The target was a DinB-like domain-containing protein from Fictibacillus.

Target sequence: MEEGLSLYQDILLKQLAAFRHNTLSVVEGVTEEMADIVPEGFNNNIRWQLGHIYLDQYDWLYHKINEDSPVPKHYRELFGYGTRPSDWKLSPPTLDELKNRLADQVDHIKEHFGRRLDEELESPAELGMNTFAEILPRTFYHEGMHTGHIIALKKAMNAEQHASL

Starting minibinder sequence: SMSEEEIRLRAERAALLARRAAVRQQIAAVAANPNGGDDLEQFELQQMLRDVNYDLSQVEKRLAELAQ

In silico complex, binder last:
């Protein structure tokens, strides 16, 4: 337990790290070629999902404070809601870049927000959320949905591969 | 002259209205995808729209109270 953190702050940061570890473990063994497959019935792929998780995490933490988000500006055009790989006009990042950014994001959040989790925002976020500690569980929910979607993408790819043989 | 609370609420309402417009635009973009009706993004955006509408109703209620 880090000095100066409450028990609840420490648990939130441990959960952040654990959930991100789960996301990264789901894509172990995914190749660049697999990451670009958009299976029948889907509109995006694993590369998009990883970028979207990264983008959304910072969007939630930064949208109610007057600080610059670390998100590369072009990531919104690639991974924002309503975007899709078939419409990409910029080269997307590699899987290694996405995995490194996703891992580094945990460290950034711990370093930048870890002692500020109970700091009040200048104006409330959605549904009256007023601190970073209140925002983080919403981001855990979001990441979990998209990790499940990655599992579904992998299953769909495997089914298509077997059927086309 | 408007109170500090009314100034903050009007600014919040403006920000919420802009967010609602952006969410509606994103819903339309997702719905245009071939599988948009069943997409996870559509589910998430509809939830965001409900949240924005709830927050707007609370701001409008408070503004109406201040106008009395």

Every structure and every effect on binding described here was a computational prediction, and none was measured.

The first variant combined N33D, N35H and E41K in the binder. In the starting design, which served as the reference, loop residue N33 lay against the target's N43 and R84 and hydrogen-bonded to R84, while N35 touched the target's G41. E41, in helix 2, rested on the target's W48 and Y81 and hydrogen-bonded to the backbone of G82. Together the mutations were predicted to impair binding severely. The variant could not be placed reliably on the target, so there were no new contacts to interpret and no single mutation to blame.

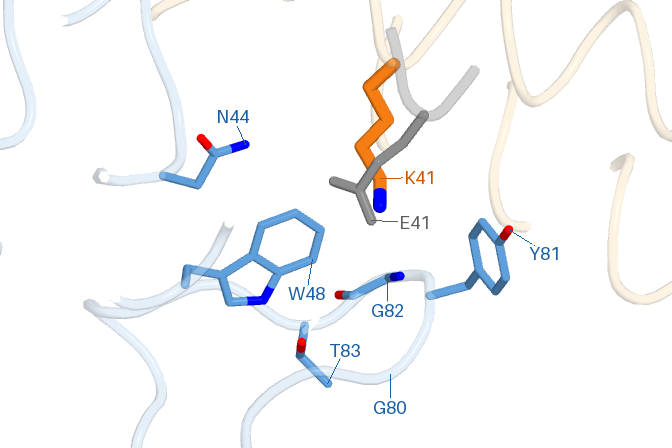
E41K near the target's W48, Y81, G82 and T83, with the old side chain in gray, the new one in orange and target residues in blue. Here and below, any dashes link polar atoms that lie close in one sampled model; some don't hold up in repeat predictions, and the text doesn't count them.

E41Q then replaced that same glutamate, beside the target's W48, Y81 and G82, with its neutral amide counterpart. This variant outperformed the starting design in silico and became the reference. Q41 kept the earlier contacts and added a hydrogen bond to the backbone of the target's T83. An amide can donate hydrogen bonds as well as accept them, and it costs less to bury than a carboxylate, which probably suited a site lined with backbone groups and aromatic rings.

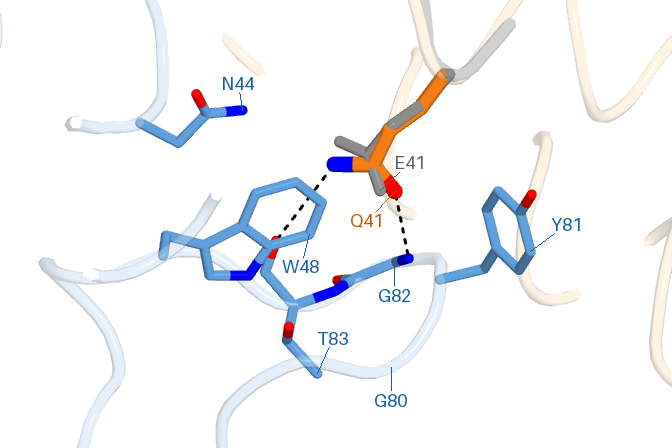
E41Q beside the target's W48, Y81, G82 and T83.

In helix 1 of the binder, Q26F put an aromatic ring where glutamine had leaned on the target's Y81. Predicted binding was essentially unchanged, and the mutation was dropped. F26 also lay against Y81, apparently with no net advantage from pairing the two rings.

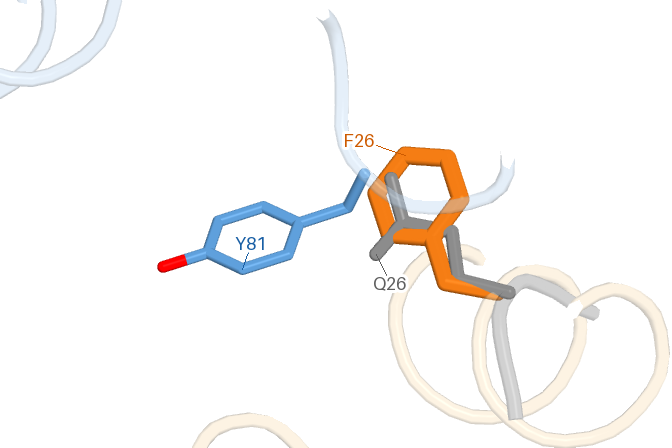
Q26F next to the target's Y81.

The next variant paired A29K with N33W. The binder's A29 had only grazed the target's G82, while N33 had contacted N43 and R84, with a hydrogen bond to the latter. By the model, the variant was more likely to bind, and it became the reference with both mutations. K29 reached G82 and hydrogen-bonded to its backbone, and W33 spread across the target's N43, G82, T83 and R84.

The binder's loop also changed its contacts. The backbones of P34 and G37 now hydrogen-bonded to the target's N43, and D38 to N44, while D39 lost its bond to N43 and Q41 its packing on Y81. Broader coverage of these target loops plausibly explained the gain, though the two mutations could not be credited separately.

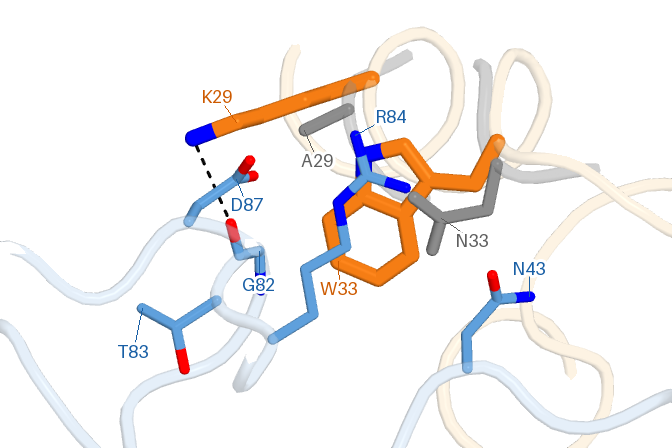
N33W and A29K with the target's N43, G82, T83 and R84.

P34A and L45V were tried together. The binder's P34 had bonded through its backbone to the target's N43, and L45, in helix 2, had rested on Y81. The pair underperformed the reference in silico and was discarded. A34 preserved the backbone bond, but the shorter V45 scarcely reached Y81. Either looser packing or a more flexible loop without proline could have been responsible.

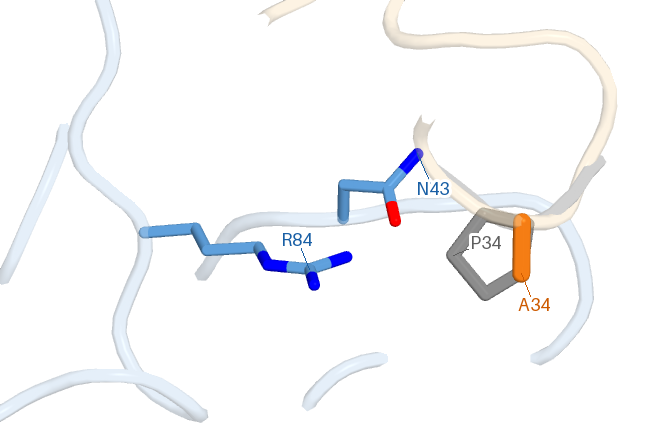
P34A near the target's N43 and R84.

Another variant carried E12Y, Q26L and M48K. The binder's E12 had no persistent target contact, Q26 by now only brushed the target's Y81 and G82, and M48 lay against Y81. The combination was predicted to improve binding, and all three mutations entered the reference. Y12 lightly touched the target's P124 and A125, while L26 and K48 both packed against Y81, as lysine can through its hydrocarbon stem. Firmer contact at position 26 may have helped, but no mutation was isolated, and phenylalanine there had brought no gain in an earlier background.

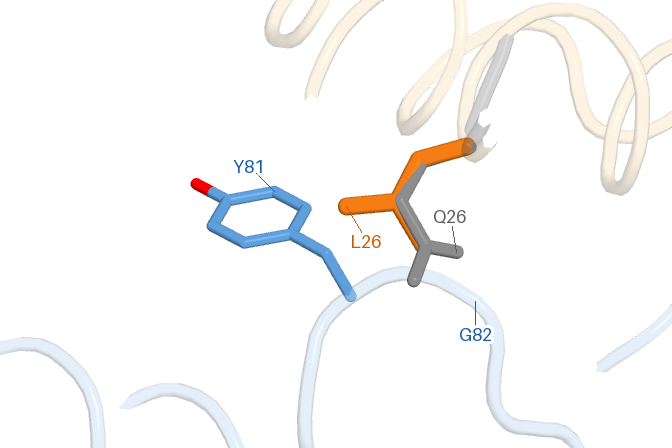
Q26L beside the target's Y81 and G82.

W33R exchanged the binder's tryptophan, which covered the target's N43, G82, T83 and R84, for arginine. The model judged this variant less likely to bind, so tryptophan stayed. R33 still touched N43 and R84 and hydrogen-bonded to the backbone of G82, but it covered less of the patch and brought a positive charge close to R84. The binder's D38 also lost its bond to the target's N44. A broad, uncharged ring seemed the better partner for this surface.

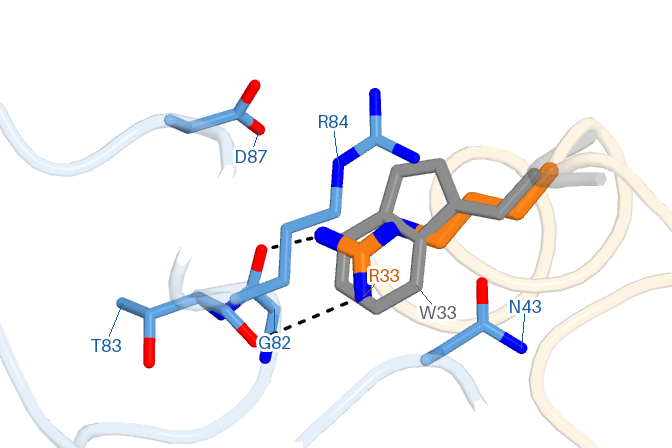
W33R among the target's N43, G82, T83 and R84.

R8K and R19H both fell in helix 1, where R8 made no lasting target contact and R19 formed a salt bridge with the target's E126. The variant performed about as well as the reference in silico and was not kept. Neither new residue engaged the target steadily. The lost salt bridge therefore appeared dispensable, as ion pairs often are when water competes for them.

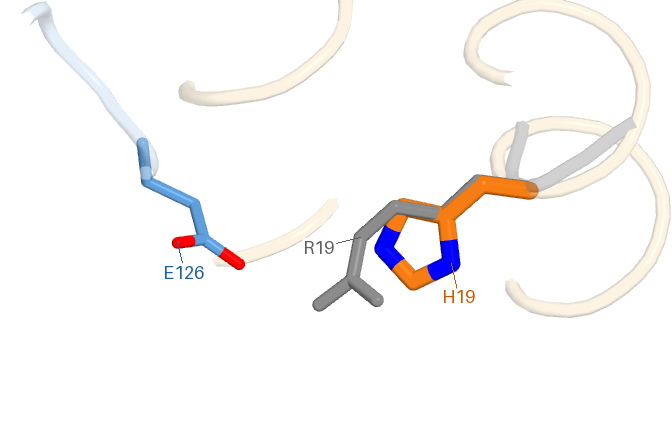
R19H with the target's E126.

A15G, A21E and D51A came next. Neither of the binder's alanines had a stable target contact, whereas D51, in helix 2, lay against the target's E126 and L127 and formed a salt bridge with R138. No appreciable change in binding was predicted, and the reference stood. G15 and E21 stayed clear of the target, and A51 retained the packing. The bridge to R138 disappeared, as did the one from the binder's R19 to E126, suggesting that neither was essential.

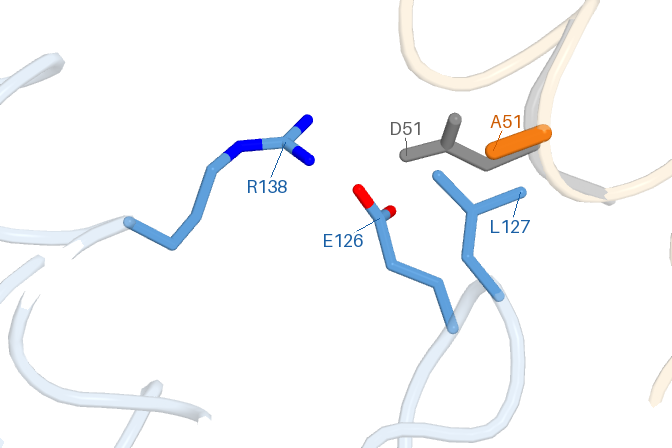
D51A near the target's E126, L127 and R138.

The following variant combined K29A, P34G and Q41E. In the reference, K29 had bonded to the backbone of the target's G82, the P34 backbone to N43, and Q41 to the backbone of G82 and T83 while resting on W48. By the model, the variant was far less likely to bind, and it was rejected.

A29 lost its hold on the target, and E41 kept only the bond to G82. G34 still bonded to N43, but the binder's G37 no longer did, and D51 lost its packing on the target's E126. A weakened grip on G82 and T83 fitted the earlier preference for glutamine at position 41. Glycine may also have loosened the loop, and the contributions could not be separated.

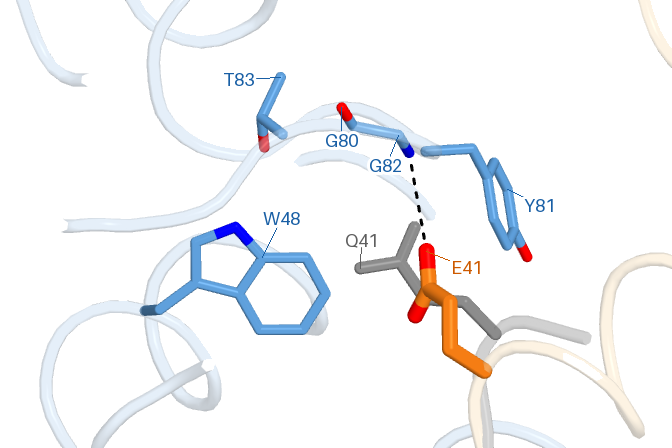
Q41E beside the target's W48, Y81, G82 and T83.

A18E added a negative charge in helix 1, at a binder position with no regular target contact. It left predicted binding much the same and was not adopted. The glutamate found no steady partner on the target either.

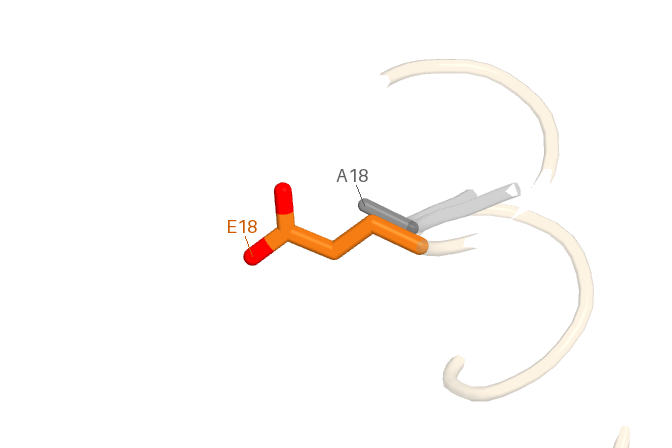
A18E, with no target residue close enough to be drawn.

A15G was then tested alone, removing a binder methyl group that had no sustained contact with the target. In silico the variant was level with the reference, which was retained. G15 likewise stayed off the interface, and glycine's tendency to weaken helices had no evident effect.

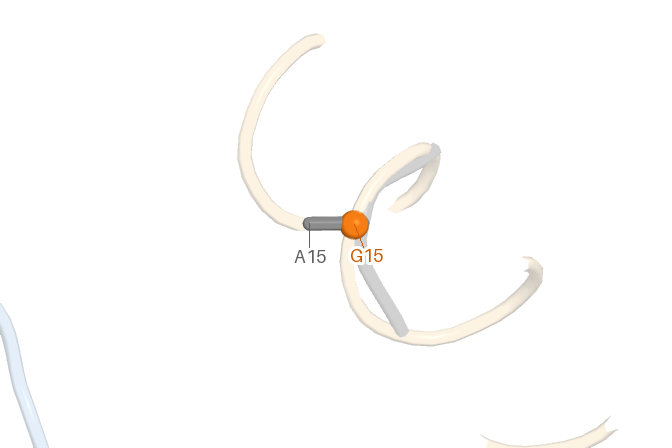
A15G, with no target residue near enough to show.

I7E, G37P and K61Q were spread along the binder. I7 and K61, one in each helix, had no consistent target contact, while the backbone of loop residue G37 bonded to the target's N43. The model rated the variant about equally likely to bind, and it was set aside. None of the new residues held a target contact, and the binder's N35 and D38 let go of the target's G41 and N44. However, D39 regained its bond to N43 and Q41 its packing on Y81, which may have offset the losses.

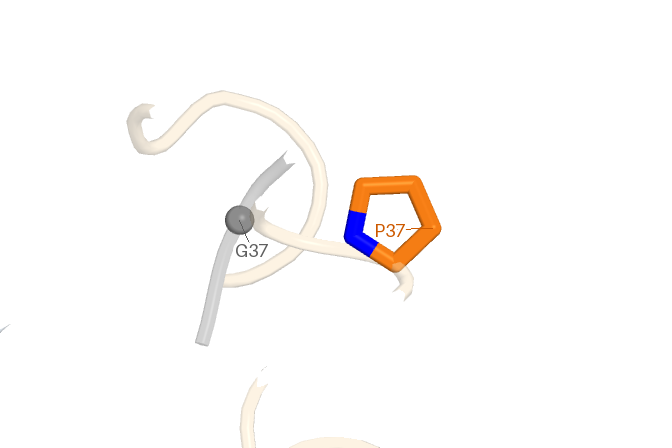
G37P, with the old binder laid onto the new pose and no target residue close enough to be drawn.

D51A on its own removed the binder aspartate that touched the target's E126 and L127 and paired with R138. It was predicted neither to improve nor to impair binding, so aspartate remained. A51 kept the packing, and the binder's K48 now sat near the like charge of R138. Even so, losing the salt bridge carried no clear cost.

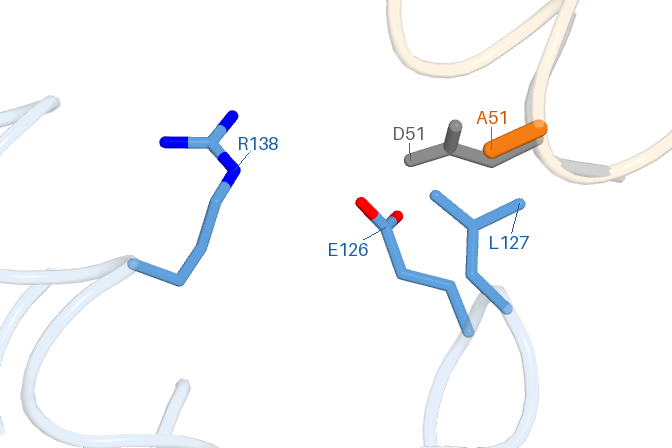
D51A with the target's E126, L127 and R138.

Q47E placed a carboxylate in helix 2, where the binder's glutamine had made only glancing contact with the target's R138 and Y141. The variant matched the reference in silico and was not carried forward. E47 did form a salt bridge with R138, but the attraction may have been cancelled by the cost of stripping water from the charges.

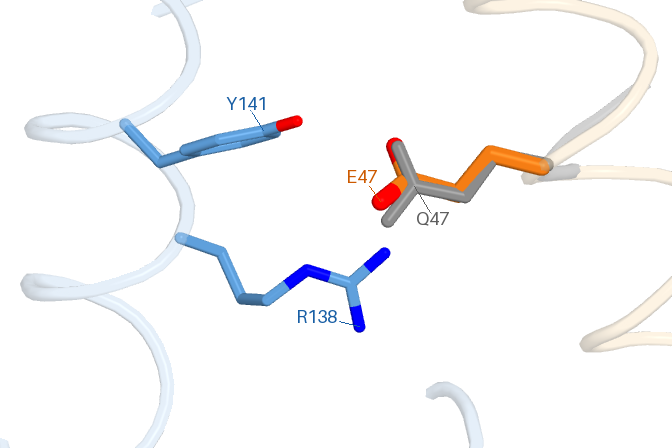
Q47E near the target's R138 and Y141.

A21E and D51A were also combined, changing a binder alanine without stable target contacts and the aspartate beside the target's E126, L127 and R138. Predicted binding hardly moved, and the reference stayed. E21 remained off the interface, A51 packed on E126 and L127, and the binder's K48 again lay near R138. This agreed with the other variants lacking that salt bridge.

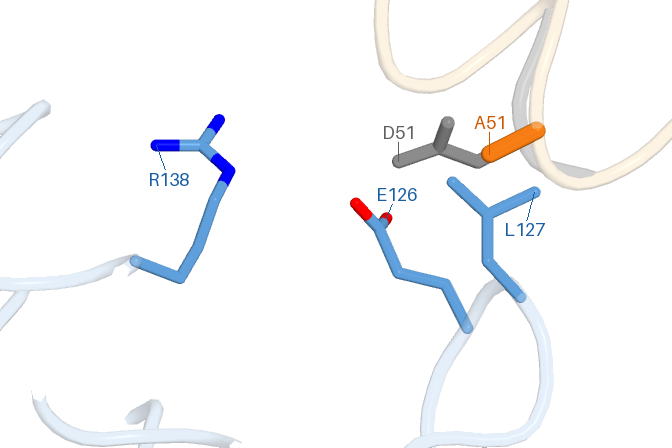
D51A beside the target's E126, L127 and R138.

The best design overall carried E12Y, Q26L, A29K, N33W, E41Q and M48K. It far outperformed the starting design in silico, and its interface was predicted with confidence.

Final sequence: SMSEEEIRLRAYRAALLARRAAVRQLIAKVAAWPNGGDDLQQFELQQKLRDVNYDLSQVEKRLAELAQ

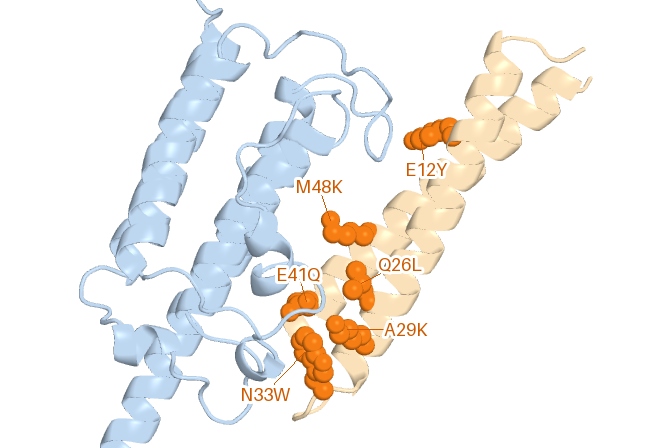
The whole final complex, with the target in pale blue, the binder in pale orange and side chains that differ from the start as orange spheres.

The predictions favored a binder that gripped the target's loop from Y81 to R84, together with nearby N43. The clearest preferences were for a neutral amide at binder position 41, bonding to the backbone of G82 and T83, and a broad, uncharged ring at position 33. The best design also had a long hydrogen-bond donor at 29, proline at 34, and side chains with enough hydrocarbon to reach Y81 at 26, 45 and 48, although those choices were supported only by combined mutations.

Other modelled contacts were never tested by mutation. The binder's L40 and F43 offered hydrophobic surface to the target's M145, with L40 also touching H146 and H149. Its E44 hydrogen-bonded to the target's Y81, H142 and H146, and its Y54 and D55 engaged L127.

The predictions argued against glutamate at binder position 41 and against arginine at 33, next to the target's R84. They also disfavored combinations that removed P34 while shortening K29 or L45. Salt bridges to the target's E126 and R138, and changes confined to positions away from the interface, made little difference to predicted binding.